Designing a minibinder against methylated-DNA--[protein]-cysteine S-methyltransferase

The target was methylated-DNA--[protein]-cysteine S-methyltransferase, with this sequence: MLSWSTTHTPVGPFTAVVNDTGAVLATGWTTDPDELVPLISPGLRQPLQHRQDLGPVTEAVHRYFAGELDALDGIQVEQRASDFLEHAWRVLRKVPPGEPVSYTEYAHLAGRPKAVRAAATACARNAAALFVPCHRVVRSDGTLGGFRWGLEVKQQLLDHERRAA

The binder started from this sequence: NPPPGSTPENRARIAELLERLQELAGDDPMYPYWLKVLRDFYERGEITDEEFIEGLEEAVAEAEEEAQ

Backbone model:
Amino acid sequence: MLSWSTTHTPVGPFTAVVNDTGAVLATGWTTDPDELVPLISPGLRQPLQHRQDLGPVTEAVHRYFAGELDALDGIQVEQRASDFLEHAWRVLRKVPPGEPVSYTEYAHLAGRPKAVRAAATACARNAAALFVPCHRVVRSDGTLGGFRWGLEVKQQLLDHERRAA
Amino acid sequence: NPPPGSTPENRARIAELLERLQELAGDDPMYPYWLKVLRDFYERGEITDEEFIEGLEEAVAEAEEEAQ
């Protein structure tokens, strides 16, 4: 069984899907967990059950928005894909809040120097927004690029991280 | 709009891959957003024809694998 819950955040309702060990499989700014299931690798999909909250996962989200920007670091994330994508997502989790990187810089960090396409793919395929912080990857000219859950959300997350110490 | 210097062969290949992906993916929401991102980078000239084709081929291969 997978568990899901929606919690309120300052930037809108946020839904997470977790497995039976508490690892996050997918997240997003939606109230409908059926928008998240297709982002999960088929081999990890199981029937969903609703929960009032997801314990440590829900608590970590609230702490993050309260200004504890490293609160999400201890939460396990499980995404299954190519070796490159899984590596790229692990690298992305190490990009500090408030220190966004360009797609070119992210490609270098992920071991594919100059491969902007590979960096853009890793961000686009990310099922676990916030926990795997693809919002911290921006265009080198300072414009946002893309974000599955909307550029307004992306900007608000970046502003939050810049303001919190 | 394709970047300057794209070839008719590359444009035809892109069209073929987009059609194939639509056939395989149906309504799966993973692929429309992934394609939108790739297309945006391509239209801005931030990736080449060859890089866009490579990305589309990866998406098709993924969709073919999931259809099995």

Every structure and every effect on binding that I describe was computed, not measured.

The first variant gave the binder leucine in place of Phe41 and glycine in place of Glu54. On the prediction, I'd call it a heavy loser for binding. Phe41, on helix 2, had nestled against the target's Tyr103, Val116, Ala120 and Arg139, while Glu54, on helix 3, formed a salt bridge with target Arg117. The variant could not be placed reliably, so I can only suspect that the lost ring, the lost charge or both mattered.

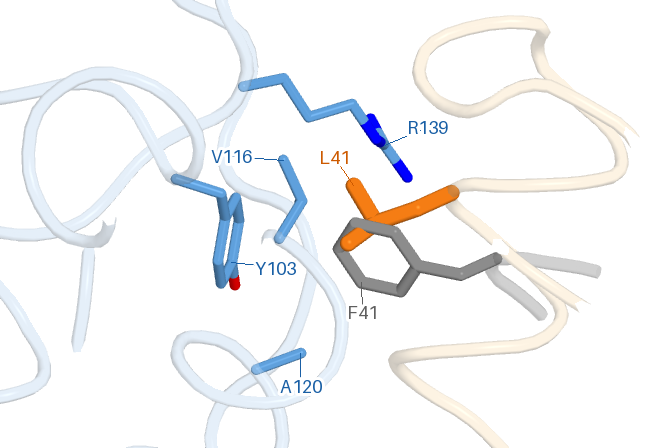
Leucine in place of Phe41 near target Tyr103, Val116, Ala120 and Arg139, with the old side chain gray, the new one orange and target residues blue. Throughout, dashed lines are the polar contacts of just the one model drawn; the text follows the consensus of the predictions, so the two can differ.

Once histidine went in place of Phe41 and tyrosine in place of Glu51, the binder was predicted to hold far more loosely. Glu51, on helix 3, had hydrogen-bonded through its backbone to target Arg117. No trustworthy complex emerged. Histidine kept a ring at position 41, but perhaps one too small and polar for that partly hydrophobic patch.

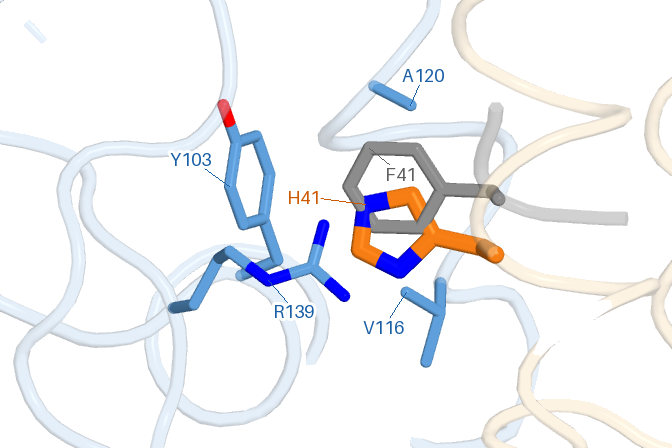
Histidine in place of Phe41, with target Tyr103, Val116, Ala120 and Arg139.

Histidine in place of Tyr33, with tryptophan in place of Glu46: a much worse predicted binder. Tyr33, on helix 2, had lain against target Ala124, Phe147 and Arg148, hydrogen-bonding to the backbone of the latter two. Glu46, in a loop, had paired with target Arg139. The new arrangement was uncertain, but histidine lacks tyrosine's reach and tryptophan cannot form a salt bridge.

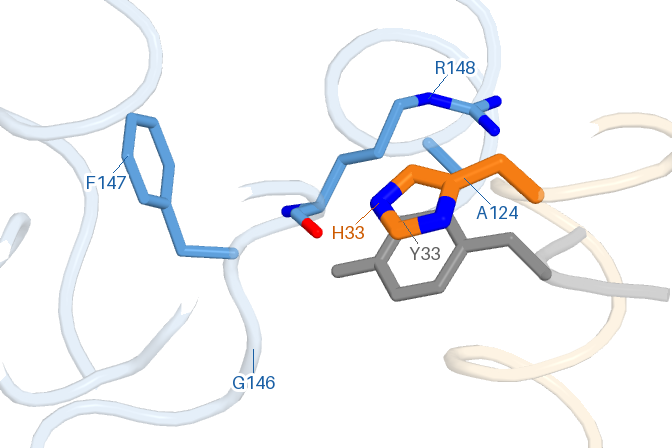
Histidine in place of Tyr33, overlaid on the baseline's pose, with target Ala124, Gly146, Phe147 and Arg148.

When alanine in place of Glu46 and glycine in place of Glu62 were modeled, the complex was greatly destabilized, with no dependable binding geometry. These glutamates had formed salt bridges with target Arg139 and Arg125, respectively. Removing them probably weakened the attraction to this arginine-rich surface, and glycine may also have loosened helix 3.

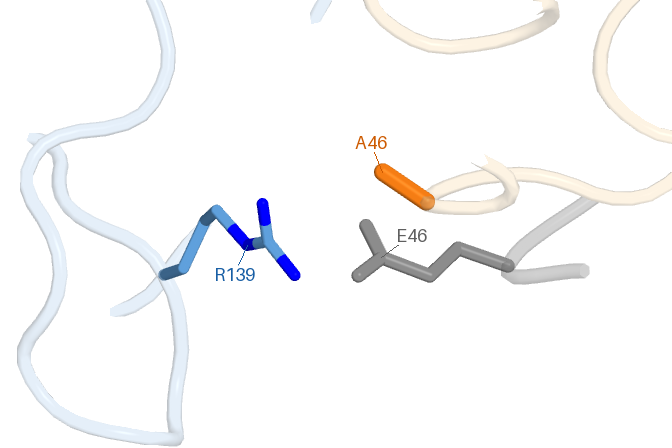
Alanine in place of Glu46, with target Arg139.

Here's what tyrosine in place of Asp40 and phenylalanine in place of Arg44 did: they sharply lowered predicted affinity. On helix 2, Asp40 had only grazed target Arg139, while Arg44 leaned against it despite their shared charge. Two aromatic rings may have been too bulky for this polar spot, though the modeled complex was too uncertain to tell.

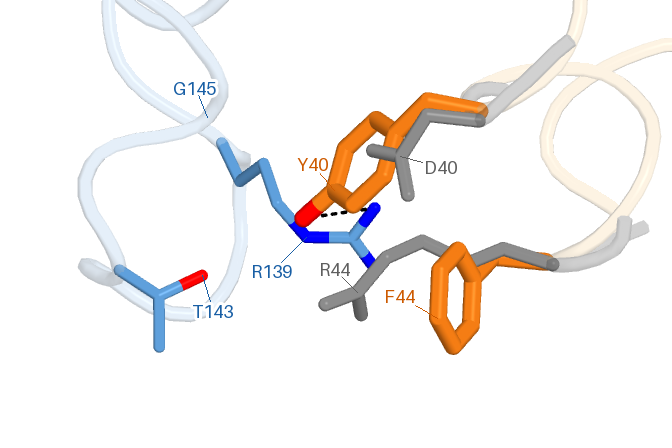
Tyrosine in place of Asp40 and phenylalanine in place of Arg44, with target Arg139, Thr143 and Gly145.

Next came glutamate in place of Arg44 and leucine in place of Glu54, which I'd call a big loser for predicted binding. You might expect an acid at position 44 to suit target Arg139, but the companion change removed an acid that had paired with target Arg117. With no credible placement of the binder, I couldn't separate the two effects.

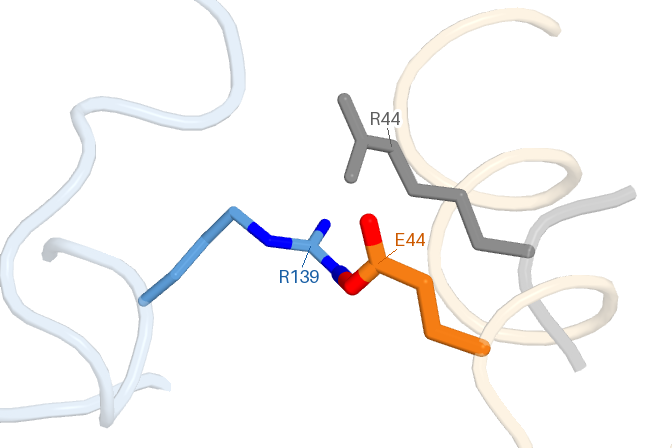
Glutamate in place of Arg44, with target Arg139.

With tyrosine in place of Met30 and valine in place of Leu38, the binder was expected to bind much more weakly. On helix 2, Met30 had touched target Leu39 and Arg125; tyrosine touched Ala124 and Arg125, while valine kept leucine's contact with target Arg117. The binder's Trp34 gained a hydrogen bond to target Thr121 but lost its packing on Arg125. Binder Val37 and Ile47 also came away from target Ala124 and Arg117, respectively. I infer that the new shapes disturbed their neighbors' fit.

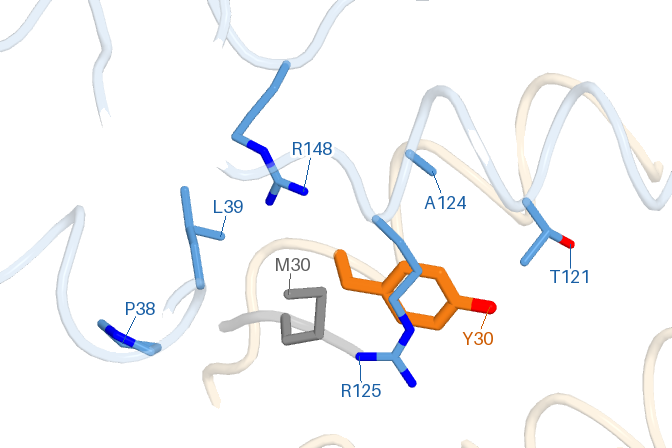
Tyrosine in place of Met30, with target residues including Leu39, Thr121, Ala124 and Arg125.

Tryptophan in place of Ile47, plus tyrosine in place of Glu58: a far poorer binder in the prediction. Both original residues had engaged target Arg117, Ile47 by packing from the loop and Glu58 by a salt bridge from helix 3. The new contacts could not be trusted, but added bulk and lost charge were both plausible causes.

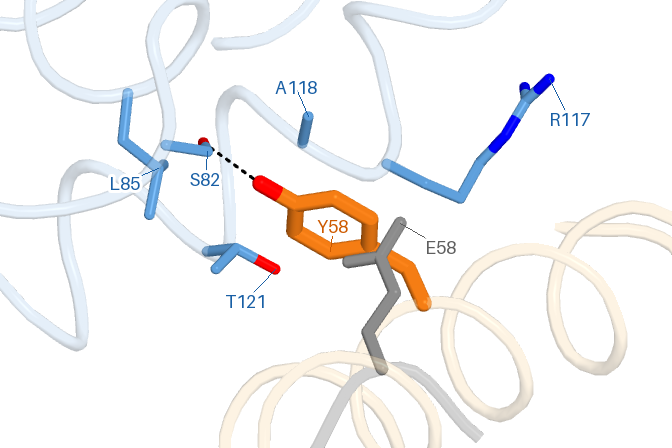
Tyrosine in place of Glu58, with target Ser82, Leu85, Arg117, Ala118 and Thr121.

Modeling glutamate in place of Gly55 and aspartate in place of Glu62 strongly destabilized the complex. On helix 3, Gly55 had just brushed target Arg117, and Glu62 had paired with target Arg125. No clear binding mode remained. Perhaps position 55 had little room for a side chain, or the shorter aspartate could not reach its partner.

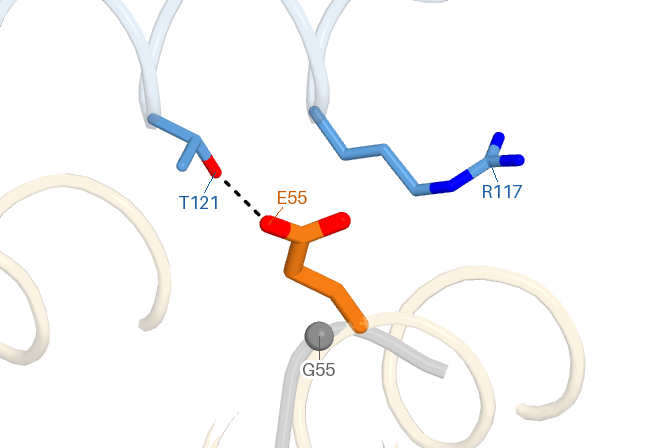
Glutamate in place of Gly55, with target Arg117 and Thr121.

What did tyrosine in place of Met30 do alongside glutamine in place of Glu54? The pair cut predicted affinity steeply and left the binder's position unresolved. Glutamine kept the size, but not the charge, of the acid that had paired with target Arg117. Tyrosine had now appeared in two losing variants, though never alone. The starting design was still the baseline.

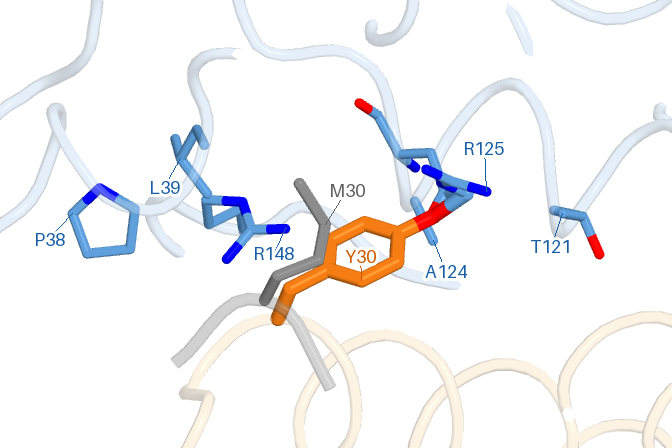
Tyrosine in place of Met30, with target residues including Pro38, Leu39, Arg125 and Arg148.

Then came methionine in place of Leu38 and aspartate in place of Glu46, which I'd call a winner for predicted binding. Methionine kept leucine's contact with target Arg117 and also reached Ala120, while aspartate preserved the salt bridge to target Arg139. Binder Trp34 gained a hydrogen bond to target Thr121, and the backbone of binder Pro29 lost one to target Arg148. Flexible methionine may have filled the space better, though either change could have helped. Both were carried into the new baseline.

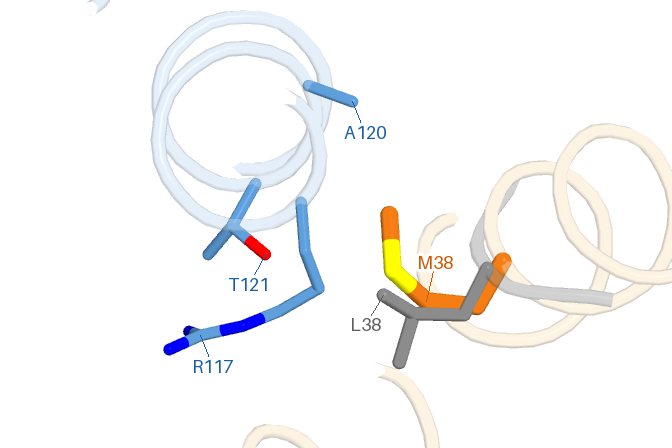
Methionine in place of Leu38, with target Arg117, Ala120 and Thr121.

Once that baseline took threonine in place of Met30 and glutamine in place of Pro32, it was predicted to bind more tightly. Threonine gave up target Leu39, stayed against Arg125 and hydrogen-bonded to the backbone of target Pro38. Position 32 had no lasting target contact before or after, but removing proline may have relaxed helix 2. Farther along, binder Asp40 and Arg44 gained salt bridges to target Arg139 and Asp141, respectively. I can't credit either change alone, and both joined the baseline.

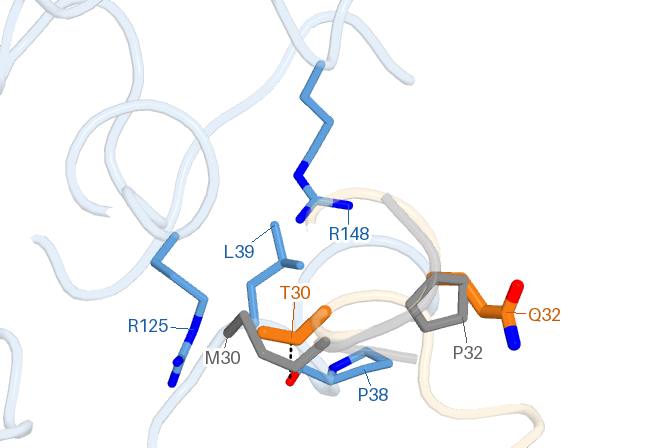
Threonine in place of Met30 and glutamine in place of Pro32, with target Pro38, Leu39, Arg125 and Arg148.

Serine in place of Pro3, with histidine in place of Phe41: a much worse predicted binder than this baseline. Neither residue at position 3, in a loop, consistently touched the target. Histidine kept phenylalanine's contacts with target Tyr103 and Ala120 but lost Val116 and Arg139. Binder Tyr33 also stopped packing against target Phe147, and binder Arg44 lost its bridge to target Asp141. The smaller, more polar ring seemed the likelier cause.

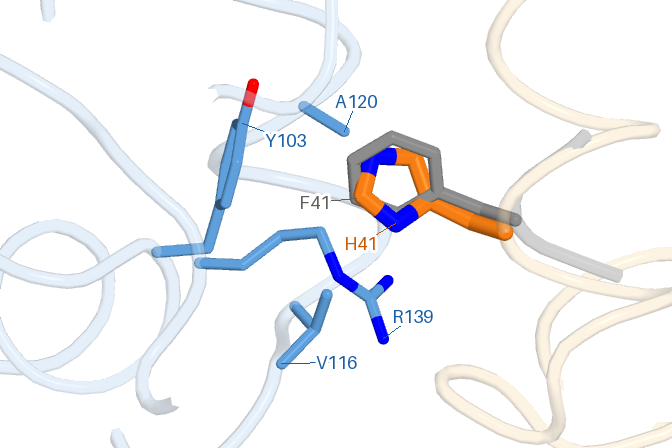
Histidine in place of Phe41, with target Tyr103, Val116, Ala120 and Arg139.

When tryptophan in place of Glu51 and arginine in place of Glu58 were modeled, the complex was severely destabilized. Tryptophan still rested on target Arg117 and added a hydrogen bond from its backbone. At position 58, however, a salt bridge to that arginine became a meeting of positive charges, and binder Glu54 lost its packing there. Repulsion was my leading explanation.

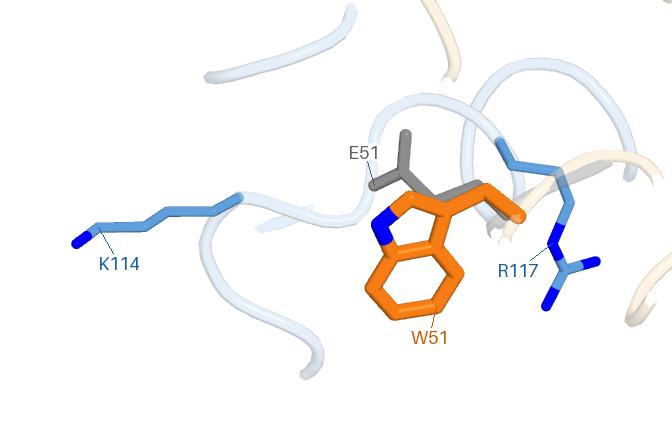
Tryptophan in place of Glu51, with target Lys114 and Arg117.

Here's what histidine in place of Phe41 did together with serine in place of Arg44: computed affinity fell a long way. Histidine again held only Tyr103 and Ala120 on the target. Serine hydrogen-bonded to target Arg139 and removed the like-charge pairing, but the bridge to target Asp141 vanished, as did binder Asp40's bridge to Arg139. Any relief from repulsion was apparently outweighed.

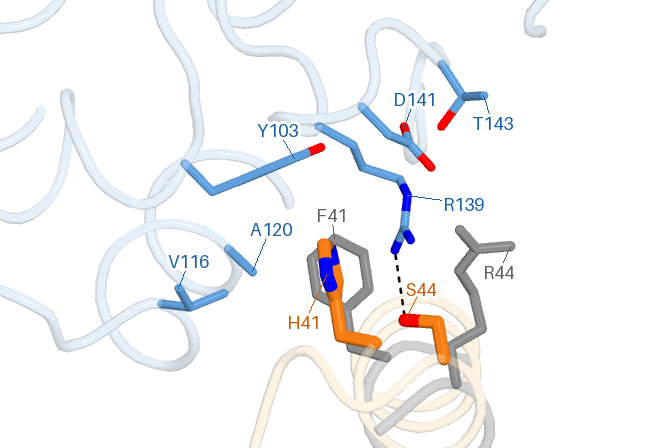
Histidine in place of Phe41 and serine in place of Arg44, with target residues including Tyr103, Ala120, Arg139 and Asp141.

Leucine in place of Glu51, with aspartate in place of Glu66, I'd call a loser by a wide predicted margin. Leucine traded Glu51's packing on target Arg117 for a hydrogen bond from its backbone, and binder Ile47 slipped off target Val116. Position 66, near the end of helix 3, had no persistent contact in either design. These modest shifts did not explain so large a drop.

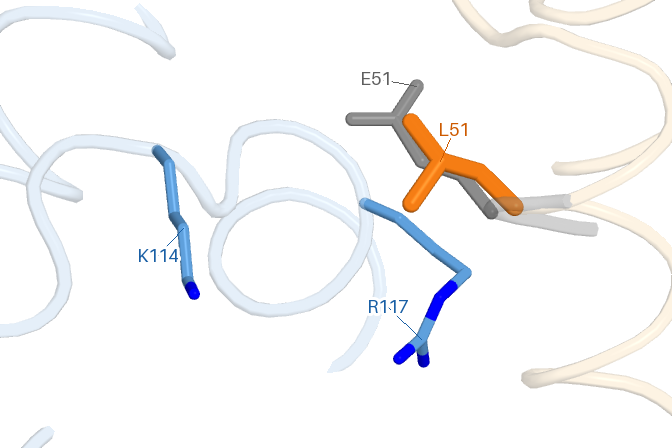
Leucine in place of Glu51, with target Lys114 and Arg117.

Given alanine in place of Val37 and arginine in place of Glu58, the binder was predicted to bind far more loosely. Val37, on helix 2, had sat against target Ala124, and Glu58 had paired with target Arg117. There was no reliable complex to inspect, but reduced packing and the reversed charge could both have contributed.

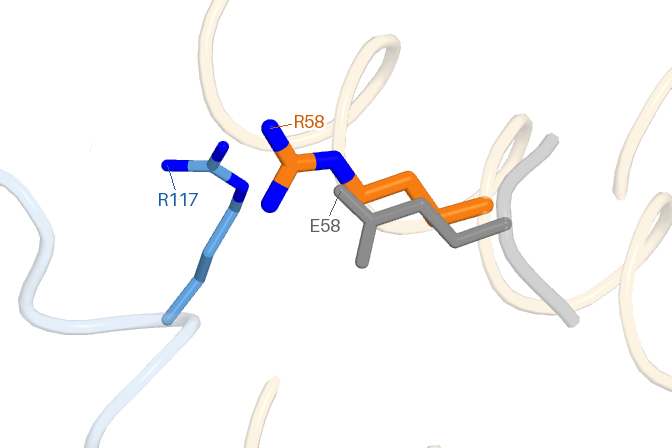
Arginine in place of Glu58, with target Arg117.

The best design therefore carried threonine in place of Met30, glutamine in place of Pro32, methionine in place of Leu38 and aspartate in place of Glu46. Its interface was modeled with confidence, and it was predicted to bind far better than the start.

Its sequence was: NPPPGSTPENRARIAELLERLQELAGDDPTYQYWLKVMRDFYERGDITDEEFIEGLEEAVAEAEEEAQ

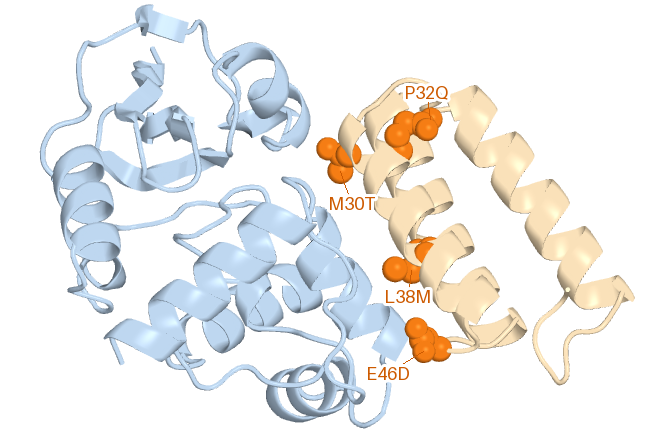
The whole final complex, with the target pale blue, the binder pale orange and the side chains that differ from the start as orange spheres.

So what did this target want from a binder? The predictions favored an aromatic and hydrophobic face on helix 2: Tyr33 reaching the backbone of target Phe147 and Arg148, Trp34 against target Thr121, Ala124 and Arg125, and Phe41 against target Tyr103, Val116, Ala120 and Arg139. The binder's Val37 and Met38 filled in between, and small, polar Thr30, introduced with Gln32, supplied a hydrogen bond at one end.

Around that face, they favored complementary charges: binder Asp40 and Asp46 for target Arg139, Glu54 and Glu58 for target Arg117, Glu62 for target Arg125, and Arg44 for target Asp141. The binder's Ile47 and Glu51 added packing against target Arg117.

Because the changes came in pairs, the warnings are inferences. The predictions argued against histidine or leucine at binder position 41, histidine at 33, tyrosine at 30, and new bulky rings beside target Arg117 or Arg139. Above all, they disfavored neutralizing or reversing the acids that faced the target's arginines.